# Tuning a minibinder against a Franconibacter ferritin-like protein

The target was a ferritin-like diiron domain-containing protein from Franconibacter.

Target sequence: MPTREIFQKLNAQVNREFNASHLYLRLSDWCTEHNLNGAATFLRNQAKNNVTQMMSLFDYMKQEGADPIIGATPVSACDCRSLEELFLRTLEDLKQRSASLSDLTLLAKDCHDDATCRVLESLAASHAENRQFLQALLEEVRAASREGVPLADTDRGFLNLVNYEHHSSV

Starting binder: SQEDKEAVDKVIHVIAIFFAKELTEDQIENLDDKILKELLEKLKENHPNTYKELEERGLAKKIDLKKLKRRLEIFKDN

Predicted starting complex, target first:
């Protein structure tokens, strides 16, 4: 059974995943406003994936007798000026969520809390997969910029990544 | 205030995440204060600590139904 400290850190992680879903929807809105519908669709789908990740922790905490509290953290600002800045922001957010998850996993291991470790390791695998997709999108944006590829052409390519990511996600 | 607007947007996100799949398309299309009241009662029953934080700040009365409808539509479809 999770300790009180583990429950507190699980609740913090739930809120980090919740805030990520909110961030991704705001970034999706930015893309829509700039006629980048491929990127907007990708980010909307990723916001749904962030909710799935959040709910995996949320449901685990309820199963173990806790009642998670959502809504404790401030809203992230969305001051993007380019797709490059947008994907850098998503990668920075993911790095922060993964770092806190890693620290929590080490704590659960030190406490011999195997059930919590398994849930956290499953989420870490999802984070690694998400990181690969975001890094690939950032590289596509950077390559397009270096080659003078129009933004609309780059944006159309994002739908292929969305379809691939949707089929391989678990 | 700006802080209230940001807090209300998070409440809208919470409601949409928990309830979009429980509502029919007709209920979302015809979203009104009666449906919102029912969702808040379900939130209180199912997630009492989250509800308590929302209620203490009086945010339930500030929910923009057009924003909530749009958010519900996003999470209804998957």
């Amino acid at each position: 059974m999770p300790t009180r400290e583990i429950f507190q850190k699980l609740n913090a992680q739930v809120n980090r995943e919740f805030n990520a879903s909110h961030l991704y929807l705001r970034l999706s809105d930015w893309c829509t406003e700039h006629n980048l519908n491929g990127a907007a669709t990708f980010l909307r789908n990723q916001a749904k994936n962030n909710v799935t990740q959040m709910m995996s922790l949320f449901d685990y905490m309820k199963q173990e007798g806790a009642d998670p509290i959502i809504g404790a953290t401030p809203v992230s600002a969305c001051d993007c000026r380019s797709l490059e800045e947008l994907f850098l922001r998503t990668l920075e957010d993911l790095k922060q969520r993964s770092a806190s998850l890693s620290d929590l996993t080490l704590l659960a291991k030190d406490c011999h809390d195997d059930a919590t470790c398994r849930v956290l390791e499953s989420l870490a695998a999802s984070h690694a997969e998400n990181r690969q997709f975001l890094q690939a999108l950032l590289e596509e944006v950077r390559a397009a910029s270096r080659e003078g590829v129009p933004l609309a052409d780059t944006d159309r390519g994002f739908l292929n990544l969305v379809n691939y990511e949707h089929h391989s996600s678990v | 205030s700006q802080e209230d607007k940001e807090a209300v947007d998070k409440v809208i996100h919470v409601i949409a995440i928990f309830f979009a799949k429980e509502l029919t398309e007709d209920q979302i299309e015809n979203l009104d204060d009666k449906i919102l009241k029912e969702l808040l009662e379900k939130l209180k029953e199912n997630h009492p600590n989250t509800y308590k934080e929302l209620e203490e700040r009086g945010l339930a009365k500030k929910i923009d139904l057009k924003k909530l409808k749009r958010r519900l539509e996003i999470f209804k479809d998957n």

The structures and binding effects described here, however believable, were computed rather than measured.

## Helices 4 and 5

The first mutant put methionine in place of Glu53, on the binder's helix 4, and predicted affinity was essentially unchanged. The glutamate had only grazed target Ala72, and methionine found no lasting partner. The starting design remained the current lead.

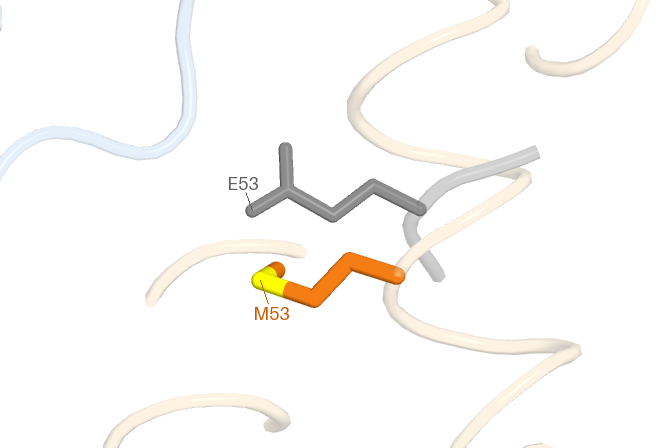
Methionine in place of Glu53, with the old binder laid onto the new pose and no target residue near enough to draw (close-ups show old side chains gray, new ones orange and target residues blue). Throughout, dashed lines are the polar contacts of just the one model drawn; the discussion ignores those that don't recur across predictions.

With asparagine in place of Asp77 on helix 5, computed binding stayed level. Neither side chain engaged the target steadily, so the charge probably mattered little, and the edit was not kept.

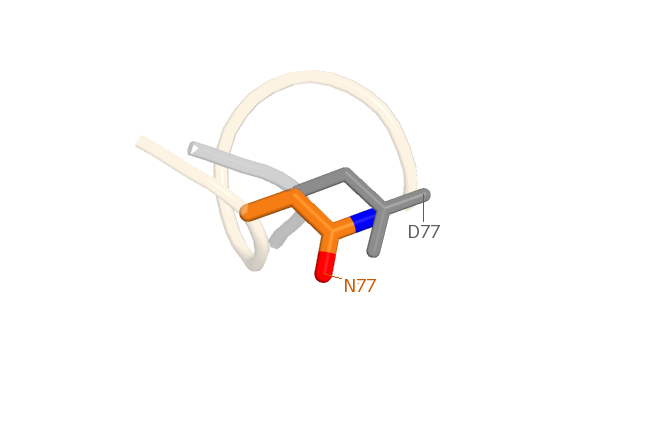
Asparagine in place of Asp77, with no target residue near enough to draw.

## Helices 1 and 5 against the target's helices

Phenylalanine went in place of both His13 and Ile74, and the modelled interface deteriorated sharply. Phe13 still lay against target Phe18, Ser21, His22 and Leu25, but without histidine's hydrogen bonds to Ser21 and the His22 backbone. Phe74 kept target Arg44 and Lys48 and added Leu25, while binder Phe75 lost touch with Lys48. The larger rings may have crowded this helical face, though neither could be blamed alone.

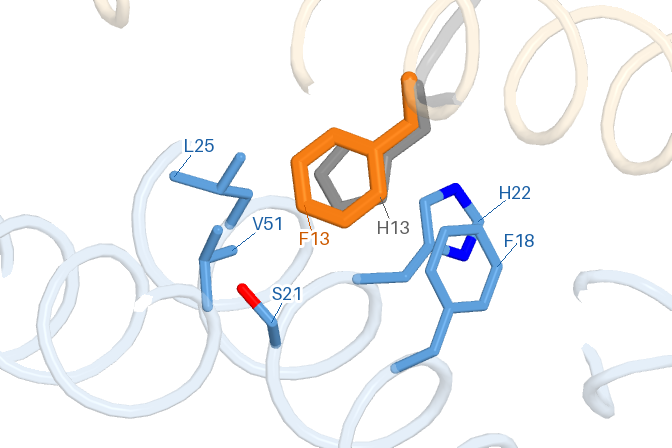
Phenylalanine in place of His13, beside target Phe18, Ser21, His22 and Leu25.

For arginine in place of Ile74 with isoleucine in place of Asp77, predicted affinity was far lower. Ile74 had rested on target Arg44 and Lys48, whereas Asp77 had no steady partner. The mutant could not be placed reliably, so repulsion between the new arginine and those basic neighbors was only a plausible guess.

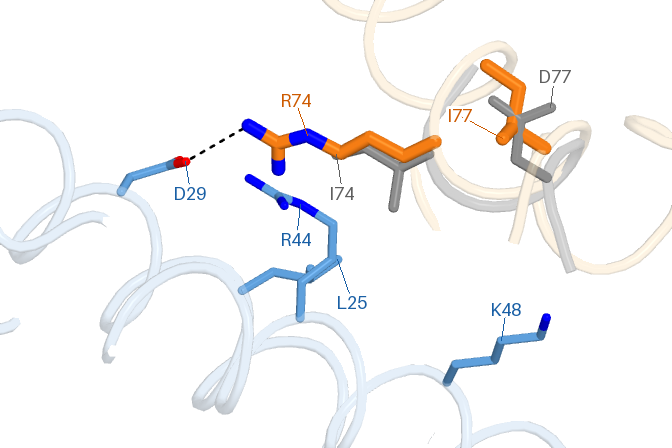
Arginine in place of Ile74 and isoleucine in place of Asp77, with target Leu25, Asp29, Arg44 and Lys48.

Serine in place of Ile17, on helix 1, sent computed binding down. Isoleucine had spanned target Phe18 and Val51, but serine reached only Val51. A small polar group probably covered this greasy patch poorly, and new contacts from binder Glu6 to target Pro74 and binder Glu53 to target Gly71 did not compensate.

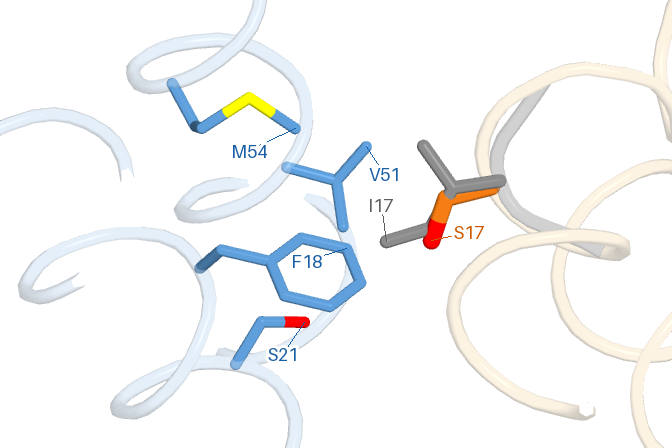
Serine in place of Ile17, near target Phe18, Ser21, Val51 and Met54.

Tyrosine in place of Ile17, combined with alanine in place of Phe75, was expected to hurt badly. The original side chains had converged on target Val51, with Ile17 also touching target Phe18 and Phe75 covering target Leu25 and Lys48. No trustworthy pose emerged, but adding bulk on one side of this cluster while removing a ring from the other may have spoiled its fit.

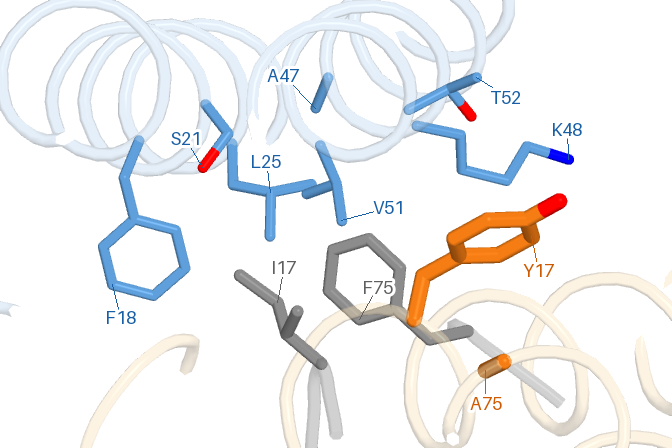
Tyrosine in place of Ile17 and alanine in place of Phe75, with target Phe18, Leu25, Lys48 and Val51.

## The target's loop and Asp29

The next mutant carried isoleucine in place of Thr50 and tyrosine in place of Arg71, and the modelled interface improved. Where threonine had merely brushed target Ile70, isoleucine settled against Ile70 and Ala72, a nonpolar stretch of loop. Tyr71 kept arginine's contact with target Leu25 and added a hydrogen bond to Asp29.

Binder Asn49 traded its contact with target Ile69 for a hydrogen bond to the Ile70 backbone. Binder Glu6 gained one to the backbone of target Ala77, while binder His13 lost its bond to the backbone of target His22. Either edit could have supplied the benefit, and both were carried forward in the current lead.

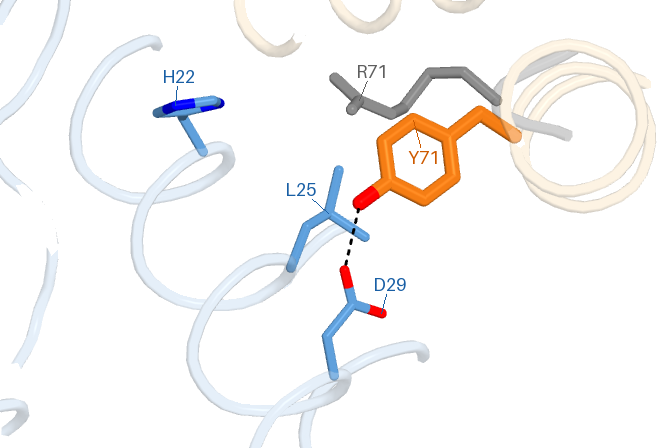
Tyrosine in place of Arg71, with target His22, Leu25 and Asp29.

## Along helix 1

With aspartate in place of Glu6 and phenylalanine in place of Ala7, computed binding went down steeply. Glu6 had lain along target Ser76 and Ala77, bonding to the latter's backbone, while Ala7 hardly reached target Pro74. Aspartate, one carbon shorter, may have fallen short of the loop, but the pose was too uncertain to tell.

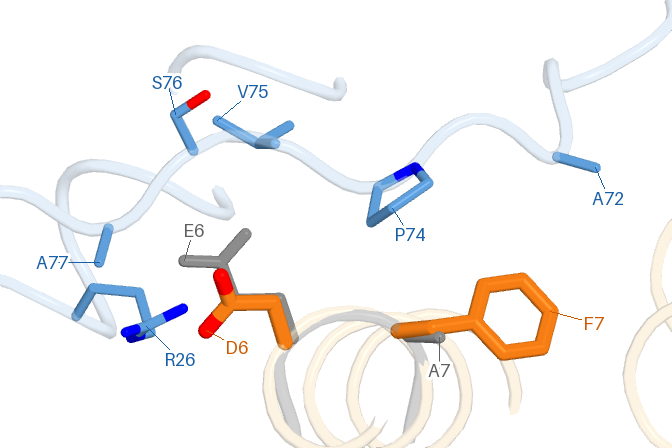
Aspartate in place of Glu6 and phenylalanine in place of Ala7, laid onto the earlier pose near target Pro74, Ser76 and Ala77.

Tyrosine in place of His13 and leucine in place of Val14 gave much lower predicted affinity. Locally, Tyr13 kept histidine's packing and bonded to target Ser21, though no longer to His22, which binder Asp9 now engaged. Leu14 retained target Phe18 and added Ile70. However, binder Phe18 and Asn49 both lost their hold on target Ile70, and binder Lys10 left target Ala72. The extra bulk may have shifted the binder against the loop.

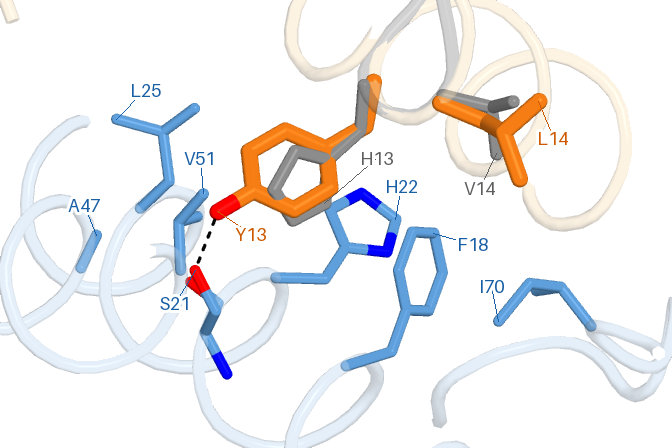
Tyrosine in place of His13 and leucine in place of Val14, with target Phe18, Ser21, His22 and Ile70.

When methionine went in place of Ile17 and glutamate in place of Asn78, the modelled interface deteriorated. Met17 kept target Phe18 and Val51 and reached Met54, and Glu78 still leaned on target Lys48. Farther away, binder Glu6 and Lys10 lost hydrogen bonds to the backbones of target Ala77 and Thr73, respectively. Those losses might have outweighed the added packing, but the two edits' shares were unclear.

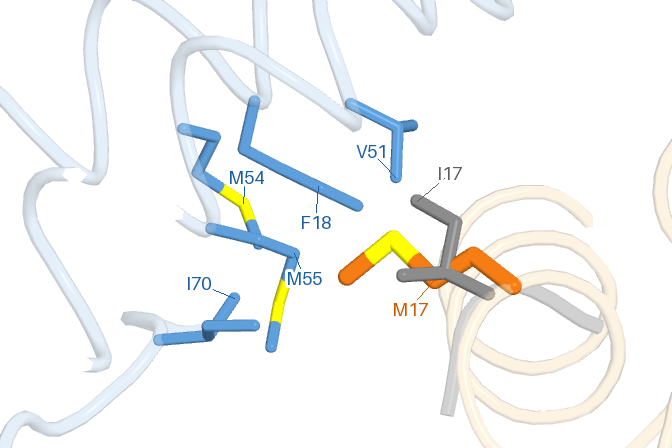
Methionine in place of Ile17, near target Phe18, Val51 and Met54.

Phenylalanine in place of Ala7, paired with histidine in place of Lys10, was expected to help. His10 preserved lysine's contacts with target Phe18 and Ala72 and its hydrogen bond to the Gly71 backbone, while exchanging Thr73 for Pro74. A compact polar ring may have suited this mix of nonpolar side chains and exposed backbone. Phe7 only skimmed target Ala72 and Pro74, though its contribution could not be excluded.

Binder His47 and Ile50 also gained contacts with target Ile70 and Gly71, respectively, and binder His13 left target Leu25. Both edits joined the current lead.

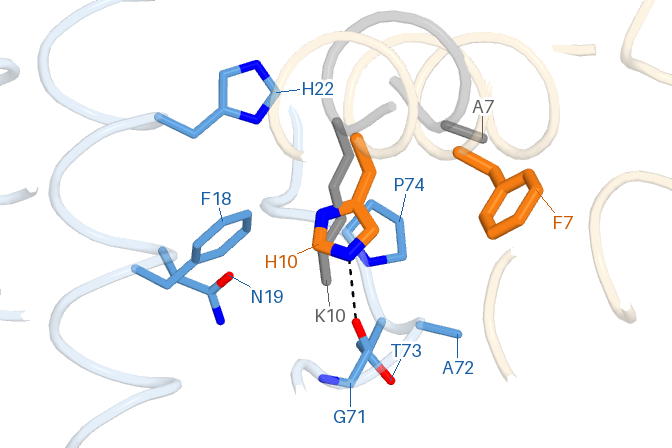
Histidine in place of Lys10 and phenylalanine in place of Ala7, with target Phe18, Gly71, Ala72 and Pro74.

Glutamate in place of Asp9 left computed binding about where it was. Either acid formed a salt bridge with target Arg26, whose flexibility presumably accommodated both lengths. Binder Glu6 picked up packing against target Ala77 without evident benefit, and Asp9 stayed.

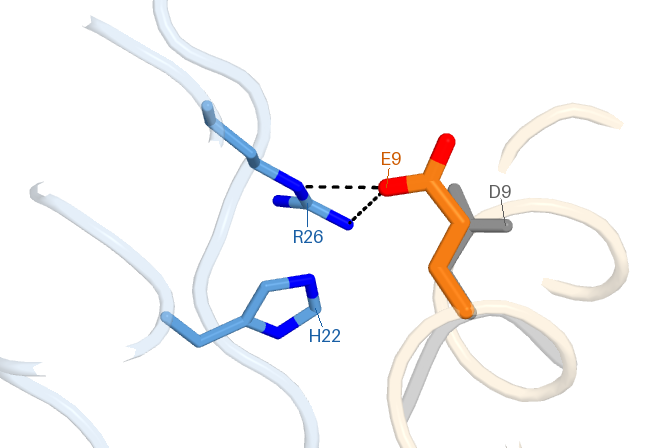
Glutamate in place of Asp9, beside target His22 and Arg26.

## The helical face around target Leu25 and Lys48

Glutamine in place of Ile74 together with tyrosine in place of Phe75 made the modelled interface deteriorate severely. The original pair had covered target Leu25, Val51, Arg44 and Lys48. The last two carry long hydrocarbon stems beneath their charges, so more polar replacements may have suited this surface poorly. Without a dependable pose, that remained an inference.

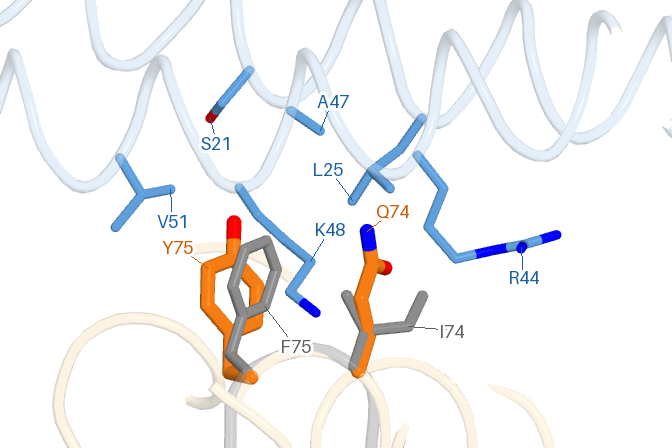
Glutamine in place of Ile74 and tyrosine in place of Phe75, laid onto the earlier pose near target Leu25, Arg44, Lys48 and Val51.

With alanine in place of His13, predicted affinity was higher. Histidine had touched target Phe18, Ser21 and His22 and bonded to Ser21, whereas alanine touched only His22. The gains appeared elsewhere: binder Phe18 reached target Met54, binder Phe75 reached target Ala47, and binder Tyr71 regained its hydrogen bond to target Asp29. A small residue probably let its neighbors seat better, consistent with the poor showing of both mutants bearing larger rings here. Ala13 became part of the current lead.

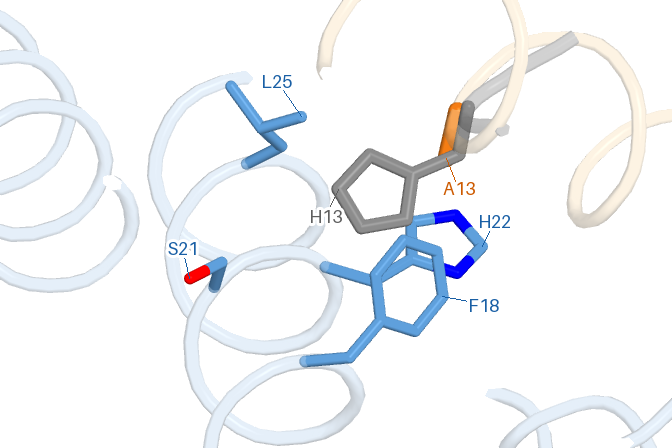
Alanine in place of His13, facing target Phe18, Ser21, His22 and Leu25.

Glutamate in place of Asn78, this time alone, drove computed binding far down. In the current lead, this terminal asparagine rested on target Lys48 and made hydrogen bonds to its backbone and to target Thr52. Glutamate cannot donate hydrogen bonds as an amide does, and it adds length and charge. Those differences might also have burdened the earlier Glu78 mutant, but here no reliable pose was available to inspect.

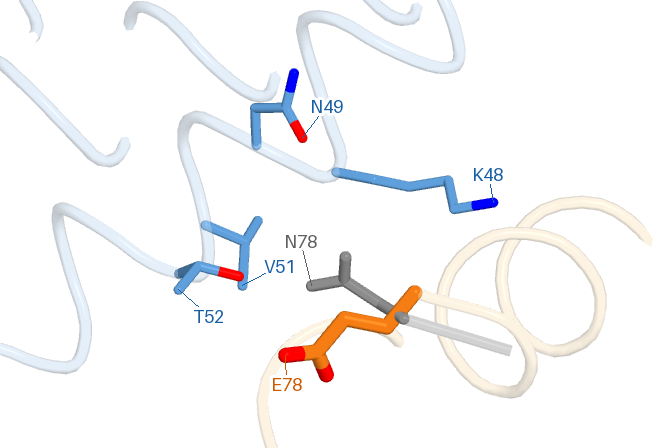
Glutamate in place of Asn78, laid onto the earlier pose near target Lys48, Asn49, Val51 and Thr52.

## Around the target's loop, Ile69 to Ala77

A mutant with phenylalanine in place of His10 and leucine in place of Phe75 had far lower predicted affinity. Phenylalanine could not supply His10's hydrogen bond to the backbone of target Gly71, and leucine offered less surface for target Leu25, Ala47, Lys48 and Val51. Either might have mattered, but the binder's position was unresolved.

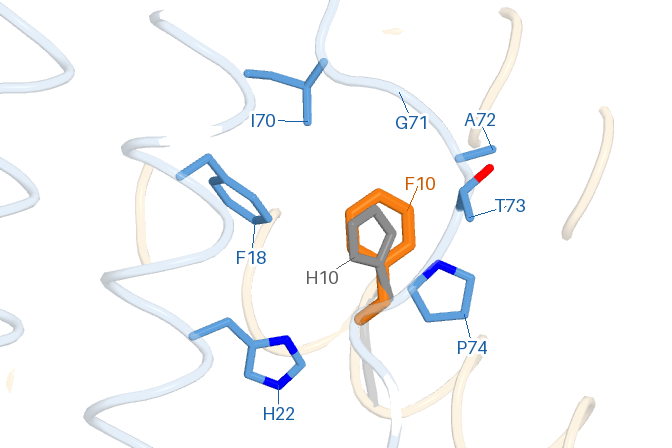
Phenylalanine in place of His10, laid onto the earlier pose near target Phe18, Gly71, Ala72 and Pro74.

Methionine in place of His47 plus serine in place of Asn49 was expected to hurt. His47 had packed against target Ile70 while Asn49 bonded to its backbone. Methionine made only glancing contact, and the shorter serine held nothing steadily. A looser grip on Ile70 was the likely cost, and neither edit was kept.

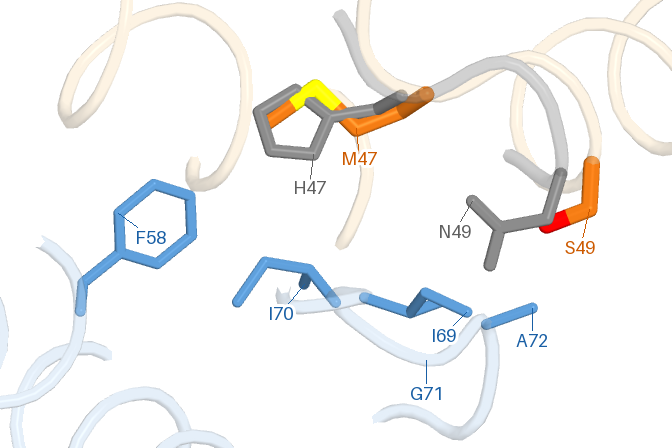
Methionine in place of His47 and serine in place of Asn49, with target Phe58, Ile69 and Ile70.

With asparagine in place of Gln2, the modelled interface was no better or worse. Glutamine had scarcely reached target Ala77 and asparagine made no stable contact, so there was apparently little to lose. Gln2 was retained.

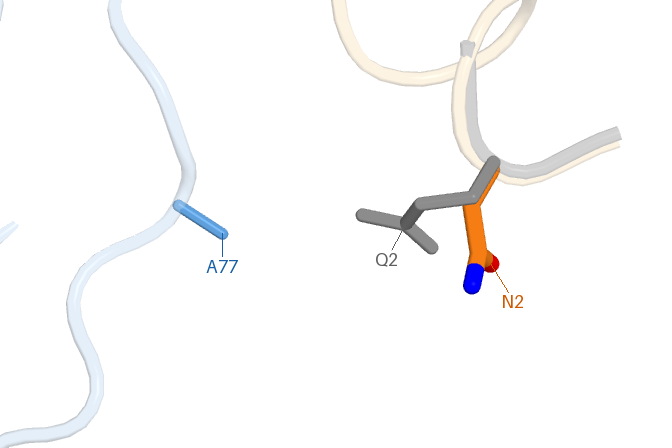
Asparagine in place of Gln2, near target Ala77.

## The whole interface

The best design carried Phe7, His10, Ala13, Ile50 and Tyr71. Its predicted affinity was far higher than that of the starting binder, and its interface was modelled with confidence.

Final binder: SQEDKEFVDHVIAVIAIFFAKELTEDQIENLDDKILKELLEKLKENHPNIYKELEERGLAKKIDLKKLKRYLEIFKDN

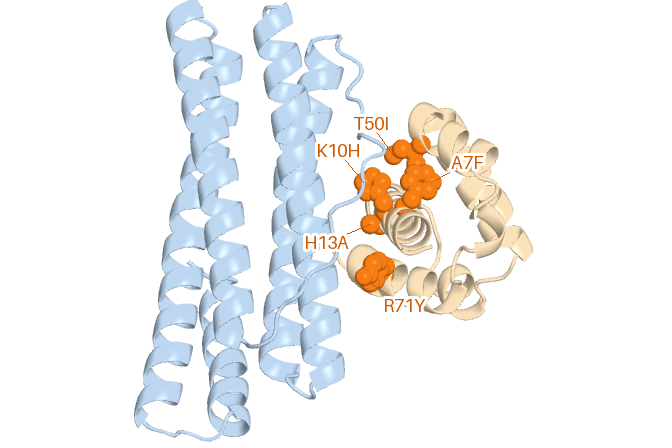
The final complex, with the target pale blue, the binder pale orange and side chains that differ from the start as orange spheres.

On the target's helices, the predictions favored a nonpolar core. Binder Val14 and Ile17 covered target Phe18, and binder Phe18 lay against target Met54, Met55 and Phe58. Binder Ile74 and Phe75 covered the target surface from Leu25 and Val51 to Arg44 and Lys48. Beside this core, binder position 13 did best small, even at the price of a hydrogen bond.

Along the target's loop, they favored polar side chains able to reach the backbone: binder Glu6, His10 and Asn49 bonded to target Ala77, Gly71 and Ile70, respectively, with binder His47 and Ile50 packing alongside. Hydrogen-bonding groups also suited the helical face, where binder Tyr71 met target Asp29 and binder Asn78 met target Lys48 and Thr52.

Single edits argued most clearly against serine at binder position 17 and glutamate at 78. Paired edits warned, less specifically, against large rings at 13, shortening 6 or 49, and replacing Ile74 or Phe75. The single edits at 2, 9, 53 and 77 made little predicted difference.